The starting design is an antibody Fv that sits mainly on the N-terminal region of a thioesterase domain-containing protein from Actinomycetes. Every structure and every change in binding described here is predicted, and none is measured.

Target sequence: MTVTAEAIYALAPYVRTLGVRFDRIAPDRVVARLAHSAALSTTGGGLHGGAVMGLADATAAVCAALNGSPGVAPATADSTTHFLRPVTDSAIATAVPMRVSARQVVVTVEVRDASGELCAHVVQTVRLLPPGT

Starting design: VH: QVQLVQSGAEVKKPGSSVKVSCKASGYTFTDYFMSWVRQAPGQGLEYLGYIVPFFNMKNYNEKFKGRVTITADKSTSTAYMELSSLRSEDTAVYYCARGGPVFGDTPDQDVWGQGTMVTVSS VL: DVVMTQSPLSLPVTLGQPASISCRSSQSLLDVFGETFLNWFQQRPGQSPRRLIYKVSNRASGVPDRFSGSGSGTDFTLKISRVEAEDVGVYYCMQDLETPYTFGQGTKLEIK

The predicted pose of the binder on its target:
Amino acid sequence: MTVTAEAIYALAPYVRTLGVRFDRIAPDRVVARLAHSAALSTTGGGLHGGAVMGLADATAAVCAALNGSPGVAPATADSTTHFLRPVTDSAIATAVPMRVSARQVVVTVEVRDASGELCAHVVQTVRLLPPGT
Amino acid sequence: QVQLVQSGAEVKKPGSSVKVSCKASGYTFTDYFMSWVRQAPGQGLEYLGYIVPFFNMKNYNEKFKGRVTITADKSTSTAYMELSSLRSEDTAVYYCARGGPVFGDTPDQDVWGQGTMVTVSS
Amino acid sequence: DVVMTQSPLSLPVTLGQPASISCRSSQSLLDVFGETFLNWFQQRPGQSPRRLIYKVSNRASGVPDRFSGSGSGTDFTLKISRVEAEDVGVYYCMQDLETPYTFGQGTKLEIK
């Protein structure tokens, strides 16, 4: 069962505003992309670290939500990003669940550039909140 | 057979409220957005808002915020639109329409209810 | 709100002839991914609306290929290559990029 990108954008409009596009949406692995643009650049011309973090957060949240009961709302509790190399073209995030429990998911995200080089590594704890009325 | 069946026509007095139902059948109700659109006699279409039943997430046209409430009952596969503080200009046919899919394996097919005439007169 | 403006509002057409309807939006309907969120709907007399075209030029399922859409940015066109009797009705453009989603005023197509 694969949630559509439009459903994700309706839930979290920031994800569309940032420009995150999903290539794969499944509980075992979520893949998303963020293209480099002048608006998302840092001083050195690469993708701004905040944009990398935003891509990783969105990808991890979707991954976590897919590992919970239907209708749960993901809420980030903790995120740690290690920036390893600049992203000068497209950023590709791959989120995989590391630990799944009833109330939270620990997700690892690898952010790679278009050549496949690892540019950032993220570990994120996402709480699974019950659906509101 | 995918179908949206709405409640029957209503005649209301100004200041009252109306609640229109839209019962879905032939598909998984929570797999799709559900929208509400109205059409005053001889006029164009006007968007009211939508609900995503899977997430219980709603979006309202600001013009109607405060007067419109959109809800869904997953157990009966029924969406509802309630409009309060009715005025004569709220006289219209009210439609429910199945929006886009929540899940990517589901075909994107446009499905509309038959419409519900709401007449507001003193 | 994004204002959608259609022209003409009334379109008498000879059966078998082409028809063209214009729609202009008050702001670009292009998103950050290069997708444009412009739709066309048809409402036959006494019927509920149905979607004909989504994302400018994609025909919805079951829509005949005599219907085509084009345009970019703020200017869009719906074309019917050969009008048939069943095409009588009102046509609406609609944007679904920004809430509230908004429709044009409608173009009434009639056979003259």
């Amino acid at each position: 069962m694969t949630v559509t990108a439009e459903a994700i954008y309706a839930l979290a409009p920031y994800v569309r505003t940032l420009g995150v596009r999903f290539d794969r949406i499944a509980p075992d692995r979520v893949v998303a992309r963020l293209a480099h643009s002048a608006a998302l650049s840092t001083t050195g011309g690469g993708l701004h670290g905040g944009a990398v973090m935003g891509l990783a957060d969105a990808t991890a949240a979707v991954c976590a939500a897919l590992n919970g009961s239907p209708g749960v709302a993901p809420a980030t509790a903790d995120s740690t990003t290690h920036f390893l190399r600049p992203v000068t073209d497209s950023a590709i995030a791959t989120a995989v669940p590391m630990r799944v429990s009833a109330r939270q998911v620990v997700v690892t995200v690898e952010v790679r550039d278009a050549s496949g080089e690892l540019c950032a590594h993220v570990v994120q704890t996402v709480r699974l909140l019950p659906p509101g009325t | 057979q995918v179908q949206l069946v709405q409640s029957g026509a209503e005649v209301k007095k100004p200041g009252s409220s109306v609640k229109v139902s839209c019962k879905a059948s032939g598909y998984t109700f929570t797999d799709y957005f559900m929208s509400w659109v109205r059409q005053a006699p001889g006029q164009g279409l006007e968007y009211l808002g939508y609900i995503v039943p899977f997430f219980n997430m709603k979006n309202y046209n600001e013009k109607f915020k405060g007067r419109v409430t959109i809800t869904a009952d997953k157990s009966t596969s029924t969406a509802y639109m309630e409009l309060s503080s009715l005025r004569s200009e709220d006289t219209a046919v009210y439609y429910c329409a199945r929006g886009g899919p929540v899940f990517g394996d589901t075909p994107d097919q446009d499905v509309w209810g038959q419409g519900t005439m709401v007449t507001v007169s003193s | 709100d994004v204002v959608m403006t259609q022209s003409p509002l009334s379109l008498p057409v000879t059966l078998g002839q082409p028809a063209s309807i214009s729609c202009r939006s008050s702001q670009s309907l292009l998103d950050v991914f290069g997708e444009t969120f412009l739709n066309w709907f048809q409402q036959r007399p006494g019927q509920s609306p149905r979607r004909l075209i989504y994302k400018v030029s994609n025909r919805a399922s079951g829509v005949p290929d005599r219907f085509s859409g084009s345009g970019s940015g703020t200017d869009f066109t719906l074309k019917i290559s050969r009008v048939e009797a069943e095409d009588v009705g009102v046509y609406y453009c609609m944007q679904d990029l920004e809430t509230p989603y908004t429709f044009g005023q409608g173009t009434k197509l009639e056979i003259k």

Numbering runs sequentially along each chain, without an antibody scheme. In CDR-H3, heavy-chain Val102 and Gly104 form backbone hydrogen bonds with target Thr4 and Thr2, while Phe103 between them covers the target's first three residues. Heavy-chain Phe33, Phe55 and Met57 meet a helical patch of target Ala7, Ala10 and Leu11, and heavy-chain Phe54 rests on target Pro70. In CDR-L1, light-chain Asp31 forms a salt bridge with target Arg16, and light-chain Phe33 lies across target Tyr9, Gly19, Val20 and Arg21.

## Variant 1: heavy-chain 104, light-chain 32

Changing heavy-chain glycine 104 to serine and light-chain valine 32 to asparagine is expected to hurt binding. The glycine pairs with the backbone of target Thr2, and the valine sits against target Gly19. Asparagine may suit that close nonpolar contact poorly, but the variant cannot be placed reliably, and either substitution could be responsible. The starting design remains the current lead.

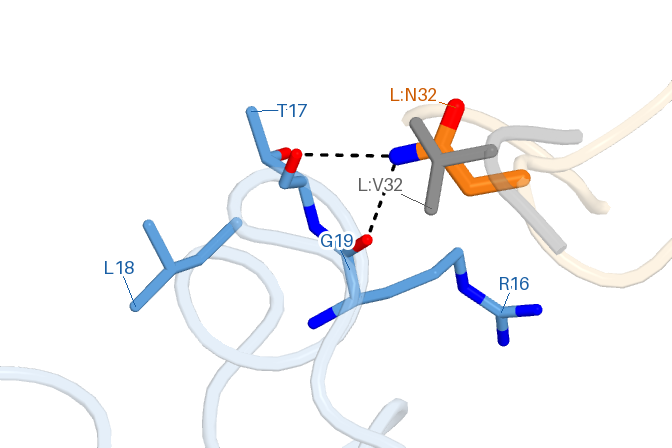
Light-chain valine 32 (gray) to asparagine (orange), with target Arg16, Thr17, Leu18 and Gly19 in blue. Each close-up shows one of several predicted models, with close polar atoms joined by dashes; the text goes by what most predictions agree on, which may be fewer bonds.

## Variant 2: heavy-chain 50 and 55

With heavy-chain tyrosine 50 to arginine and phenylalanine 55 to methionine, the modelled interaction gets weaker, so neither is kept. In the current lead, these CDR-H2 residues graze target Ala10 and lean on target Leu11, respectively. Their new contacts are uncertain, though replacing two rings with a charge and a flexible chain plausibly fits this hydrophobic patch less well.

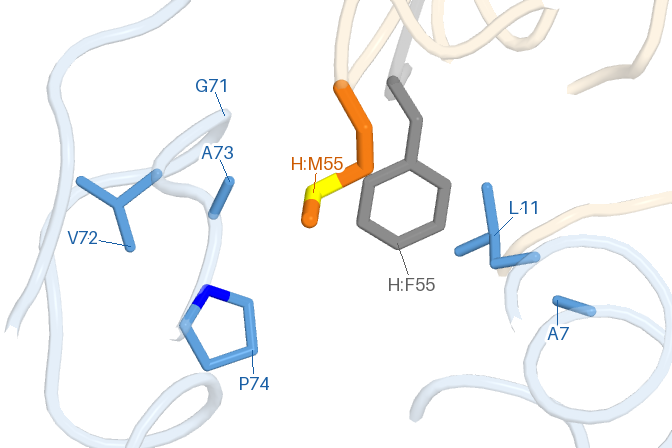
Heavy-chain phenylalanine 55 to methionine, near target Ala7, Leu11 and Gly71 through Pro74.

## Variant 3: heavy-chain 54, light-chain 33

Heavy-chain phenylalanine 54 to leucine, paired with light-chain phenylalanine 33 to tryptophan, is computed to be unfavorable. The first ring originally covers target Pro70, and the second the surface around target Tyr9 and Val20. Both replacements are hydrophobic, which suggests that shape matters at one site or both, although there is no dependable structure to check. The pair is dropped.

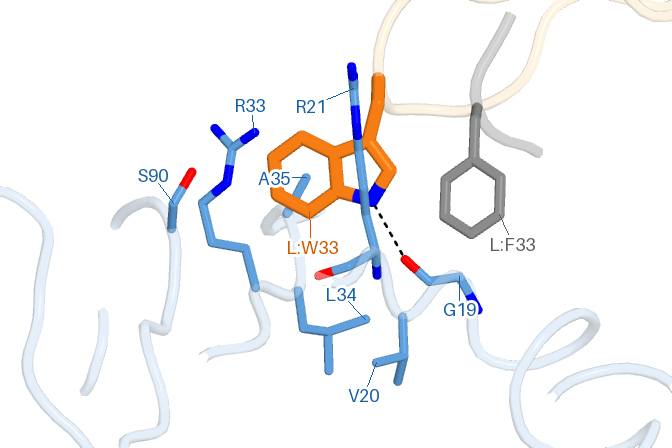
Light-chain phenylalanine 33 to tryptophan, with target Gly19 through Arg21 and Arg33 through Ala35.

## Variant 4: heavy-chain 104

On its own, heavy-chain glycine 104 to tyrosine weakens the modelled interaction and is set aside. Glycine bonds to target Thr2 through its backbone, whereas the tyrosine variant settles into no clear binding mode. A bulky ring may be hard to accommodate where the two backbones run together.

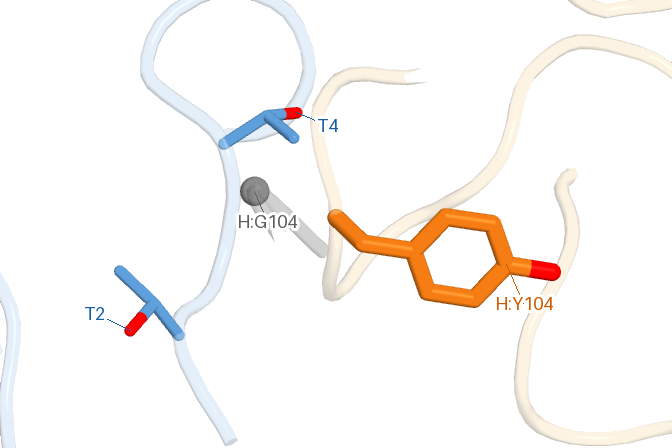
Heavy-chain glycine 104 to tyrosine, beside target Thr2 and Thr4.

## Variant 5: heavy-chain 102, light-chain 33

The combination of heavy-chain valine 102 to histidine and light-chain phenylalanine 33 to glutamine is expected to hurt, leaving the current lead unchanged. The valine touches target Ala7 while its backbone holds target Thr4. Histidine could crowd that spot, and glutamine lacks the flat face that covers target Tyr9 and Val20. Both explanations are inferences, since the new geometry is unresolved.

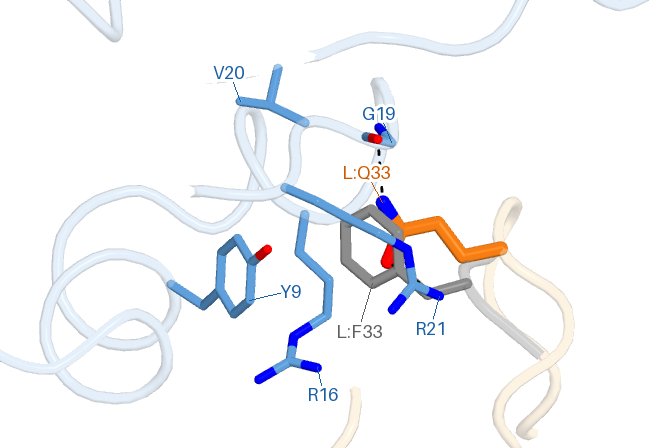
Light-chain phenylalanine 33 to glutamine, among target Tyr9, Arg16, Gly19, Val20 and Arg21.

## Variant 6: heavy-chain 102, light-chain 33

Heavy-chain valine 102 to histidine now comes with light-chain phenylalanine 33 to methionine, and the result is computed to be unfavorable. Methionine is a more hydrophobic stand-in for the ring than glutamine, yet again no trustworthy complex emerges and nothing is kept. Because both variants carry the histidine, they do not prove that light-chain Phe33 is irreplaceable.

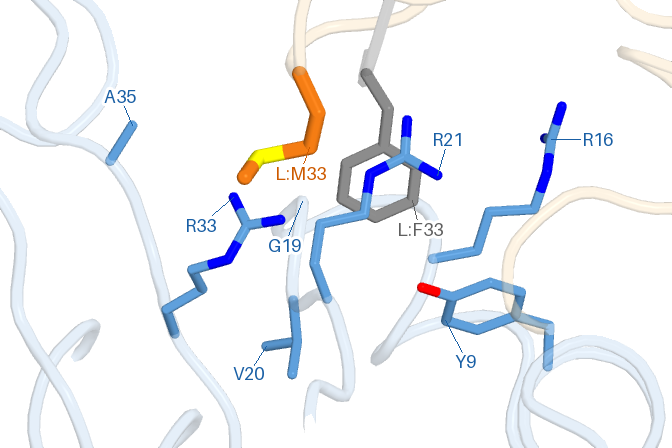
Light-chain phenylalanine 33 to methionine, with target Tyr9, Arg16 and Gly19 through Arg21.

## Variant 7: light-chain 35

Switching light-chain glutamate 35 to isoleucine is expected to help, and this variant becomes the current lead. The CDR-L1 glutamate has no persistent target contact, and isoleucine only brushes target Ala5, so local packing explains little.

The binder shifts, however. Light-chain Lys55 gains a salt bridge to target Glu6, light-chain Leu97 meets target Arg16, and heavy-chain Phe55 reaches target Ala65. In exchange, heavy-chain Met57 leaves target Ala10, and light-chain Phe33 loses its backbone hydrogen bond to target Arg21. The benefit may come from this reseating.

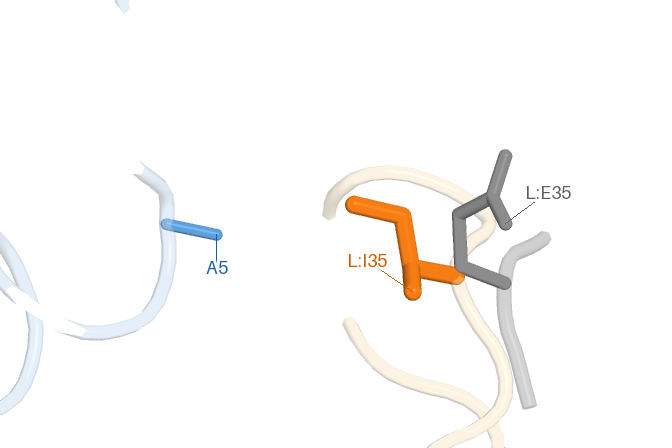
Light-chain glutamate 35 to isoleucine near target Ala5, with the old binder laid onto the new pose.

## Variant 8: heavy-chain 103, light-chain 31

After heavy-chain phenylalanine 103 to tyrosine and light-chain aspartate 31 to threonine, the modelled interaction gets much weaker. In the current lead, the phenylalanine lies on target Met1 and Val3, and the aspartate touches and hydrogen-bonds to target Tyr9. A hydroxyl among nonpolar groups could be costly, as could losing the carboxylate, but the model is too uncertain to say which. Both are discarded.

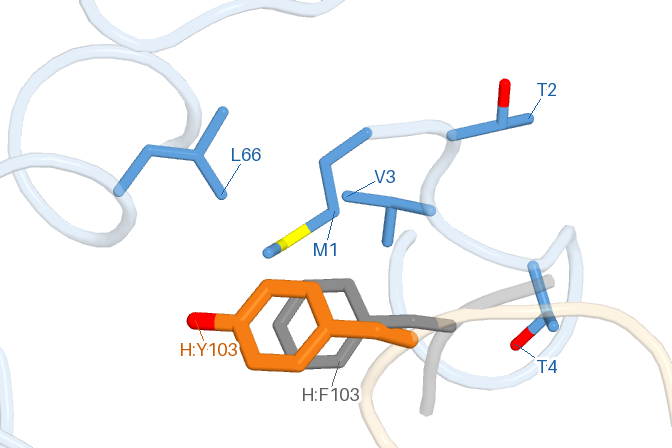
Heavy-chain phenylalanine 103 to tyrosine, laid onto the earlier design's pose, with target Met1 through Thr4 and Leu66.

## Variant 9: heavy-chain 108

Heavy-chain aspartate 108 to phenylalanine is computed to be strongly unfavorable and is not kept. The aspartate has no stable partner on the target, and the variant has no reliable placement, so contacts do not explain the loss. One possibility is that the aspartate supports the shape of CDR-H3.

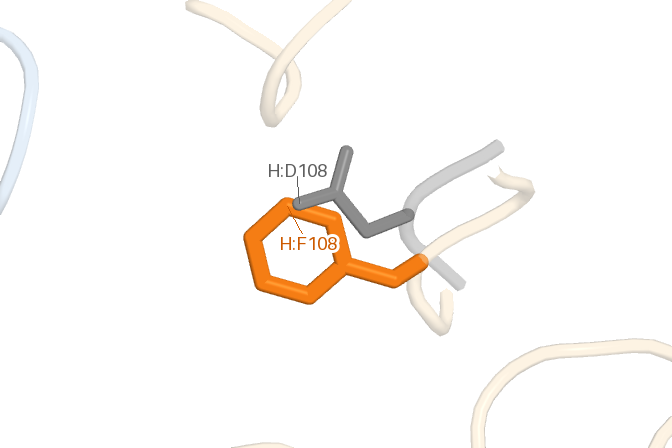
Heavy-chain aspartate 108 to phenylalanine, with no target residue close enough to draw.

## Variant 10: heavy-chain 104, light-chain 31

Together, heavy-chain glycine 104 to serine and light-chain aspartate 31 to isoleucine are expected to hurt badly, so variant 7 stays the current lead. Isoleucine's side chain cannot reproduce the hydrogen bond to target Tyr9, and it is unclear whether the backbone pairing with target Thr2 survives. Both replacements of light-chain Asp31 accompany large losses, which is suggestive, although neither is tested alone.

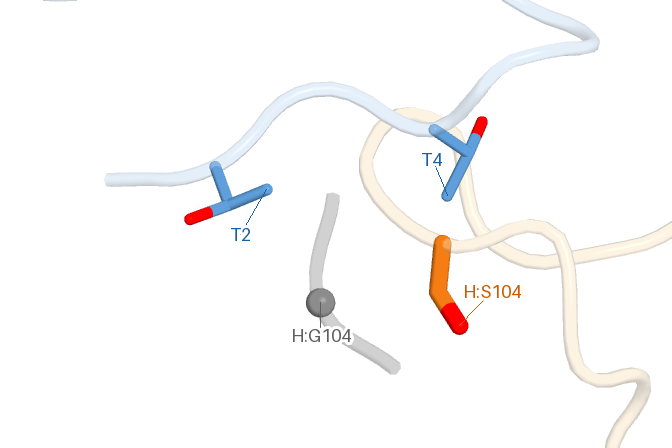
Heavy-chain glycine 104 to serine, laid onto the earlier design's pose, beside target Thr2 and Thr4.

## Variant 11: heavy-chain 100, light-chain 35

With heavy-chain glycine 100 to leucine and light-chain isoleucine 35 to glutamate, the modelled interaction gets stronger, and both carry forward. Where glycine makes no lasting contact, leucine reaches from CDR-H3 to target Glu6 and Ala7, probably filling space beside the helix. The restored glutamate gives up the faint touch on target Ala5. Elsewhere, heavy-chain Phe33 picks up target Leu11, light-chain Phe33 picks up target Arg16, and light-chain Phe37 leaves target Glu6.

The current lead now differs from the start only by heavy-chain Leu100, so its predicted advantage over the start belongs to that residue.

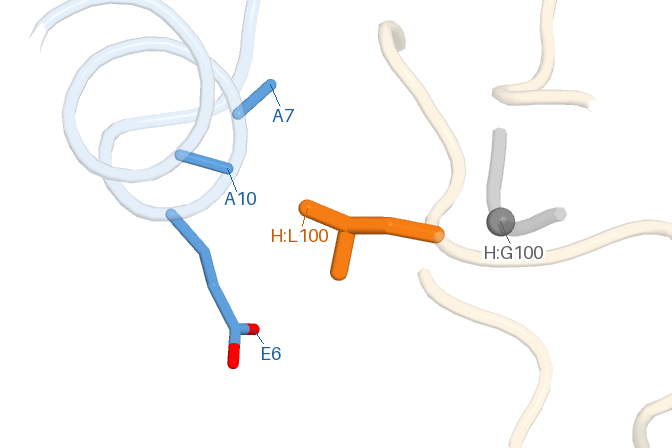
Heavy-chain glycine 100 to leucine, with target Glu6, Ala7 and Ala10.

## Variant 12: heavy-chain 54 and 57

Taking heavy-chain phenylalanine 54 to glycine and methionine 57 to leucine is computed to be highly unfavorable, and the current lead stands. The phenylalanine covers target Pro70 and shares a backbone hydrogen bond with target Gly71, while the methionine spans target Leu11 and Pro74. No credible arrangement is found for the variant. Glycine removes the ring and may loosen CDR-H2, and leucine may lack methionine's reach.

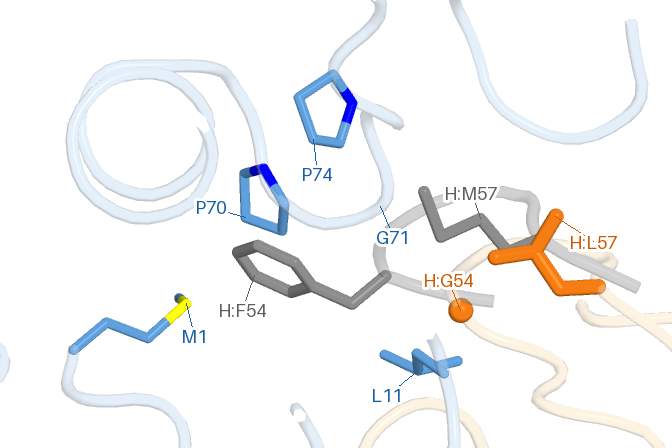
Heavy-chain phenylalanine 54 to glycine and methionine 57 to leucine, with target Met1, Leu11, Pro70, Gly71 and Pro74.

## Variant 13: heavy-chain 104

Heavy-chain glycine 104 to leucine is expected to hurt and is not adopted. Leucine keeps the backbone bond to target Thr2 and adds packing against target Thr2 and Thr4. However, heavy-chain Phe55 loses target Ala65, and heavy-chain Met57 loses target Pro74. The local gain may be outweighed by these losses, or leucine may be a poor match for the polar threonines.

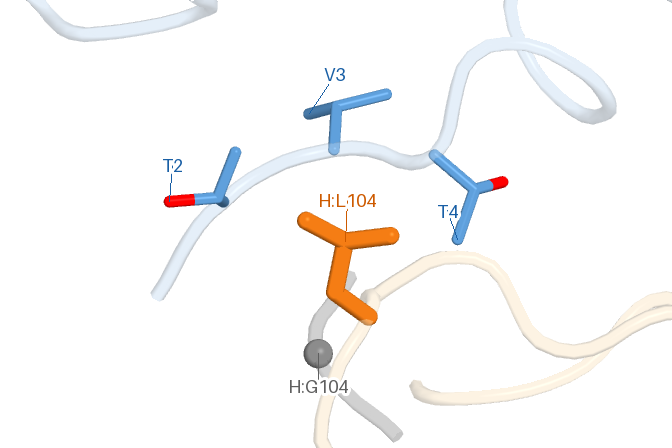
Heavy-chain glycine 104 to leucine, alongside target Thr2, Val3 and Thr4.

## Variant 14: heavy-chain 55 and 104

Heavy-chain phenylalanine 55 to tyrosine plus glycine 104 to glutamate is computed to be favorable, and both enter the current lead. Tyrosine stays on target Leu11 and trades target Val3 and Ala65 for Gly71. Glutamate keeps the backbone bond and rests against target Thr2 and Thr4, as leucine does, but its polar tip may suit them better.

Heavy-chain Val102 regains a hydrogen bond to target Thr4, and heavy-chain Phe54 swaps its backbone bond to target Gly71 for packing. Heavy-chain Phe33 and Met57 lose target Leu11 and Pro74, respectively. Neither substitution can be credited separately.

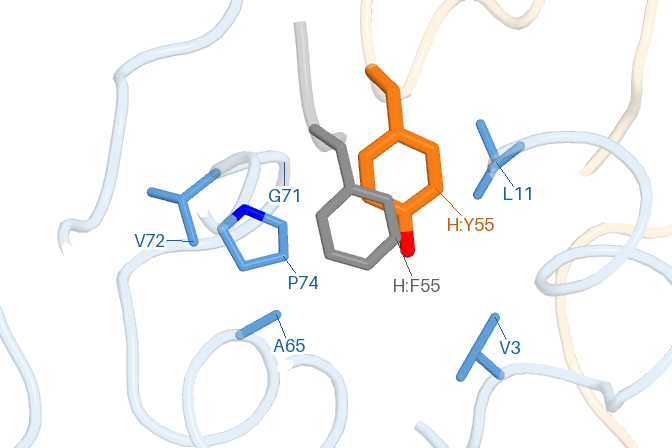
Heavy-chain phenylalanine 55 to tyrosine, with target Val3, Leu11, Ala65, Gly71, Val72 and Pro74.

## The resulting design

Variant 14 is the best overall, with a confidently modelled interface and much stronger predicted binding than the start. It differs from the start by heavy-chain Tyr55, Leu100 and Glu104.

Final design: VH: QVQLVQSGAEVKKPGSSVKVSCKASGYTFTDYFMSWVRQAPGQGLEYLGYIVPFYNMKNYNEKFKGRVTITADKSTSTAYMELSSLRSEDTAVYYCARGLPVFEDTPDQDVWGQGTMVTVSS VL: DVVMTQSPLSLPVTLGQPASISCRSSQSLLDVFGETFLNWFQQRPGQSPRRLIYKVSNRASGVPDRFSGSGSGTDFTLKISRVEAEDVGVYYCMQDLETPYTFGQGTKLEIK

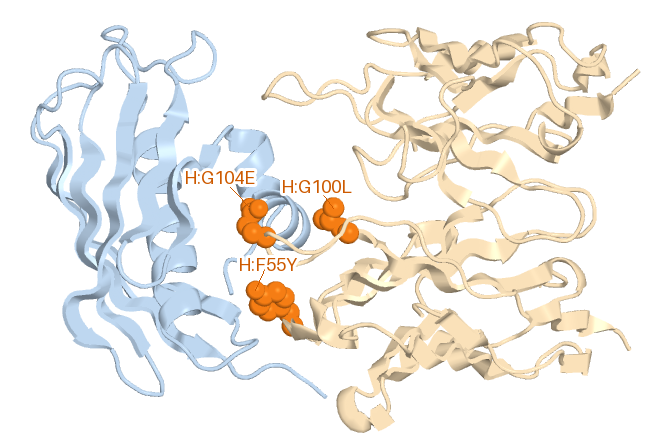
The whole final complex, with the target pale blue, the binder pale orange and side chains that differ from the start as orange spheres.

The predictions favor a binder whose heavy-chain residues 102 and 104 pair backbones with target Thr4 and Thr2, with a phenylalanine between them covering the N-terminus. They favor leucine at heavy-chain 100 beside the helix, and the best design has aromatics at heavy-chain 33, 54 and 55 and methionine at 57 over target Ala7, Ala10, Leu11, Pro70 and Gly71. It also keeps light-chain Asp31 opposite target Arg16, and light-chain Phe33 across the patch around target Tyr9 and Val20.

They argue against large hydrophobic or aromatic side chains at heavy-chain 104, where glycine or glutamate (seen only with heavy-chain Tyr55) is the safer choice, and against phenylalanine in place of heavy-chain Asp108. On the less direct evidence of paired substitutions, they also discourage removing the interface rings or the light-chain Asp31 carboxylate.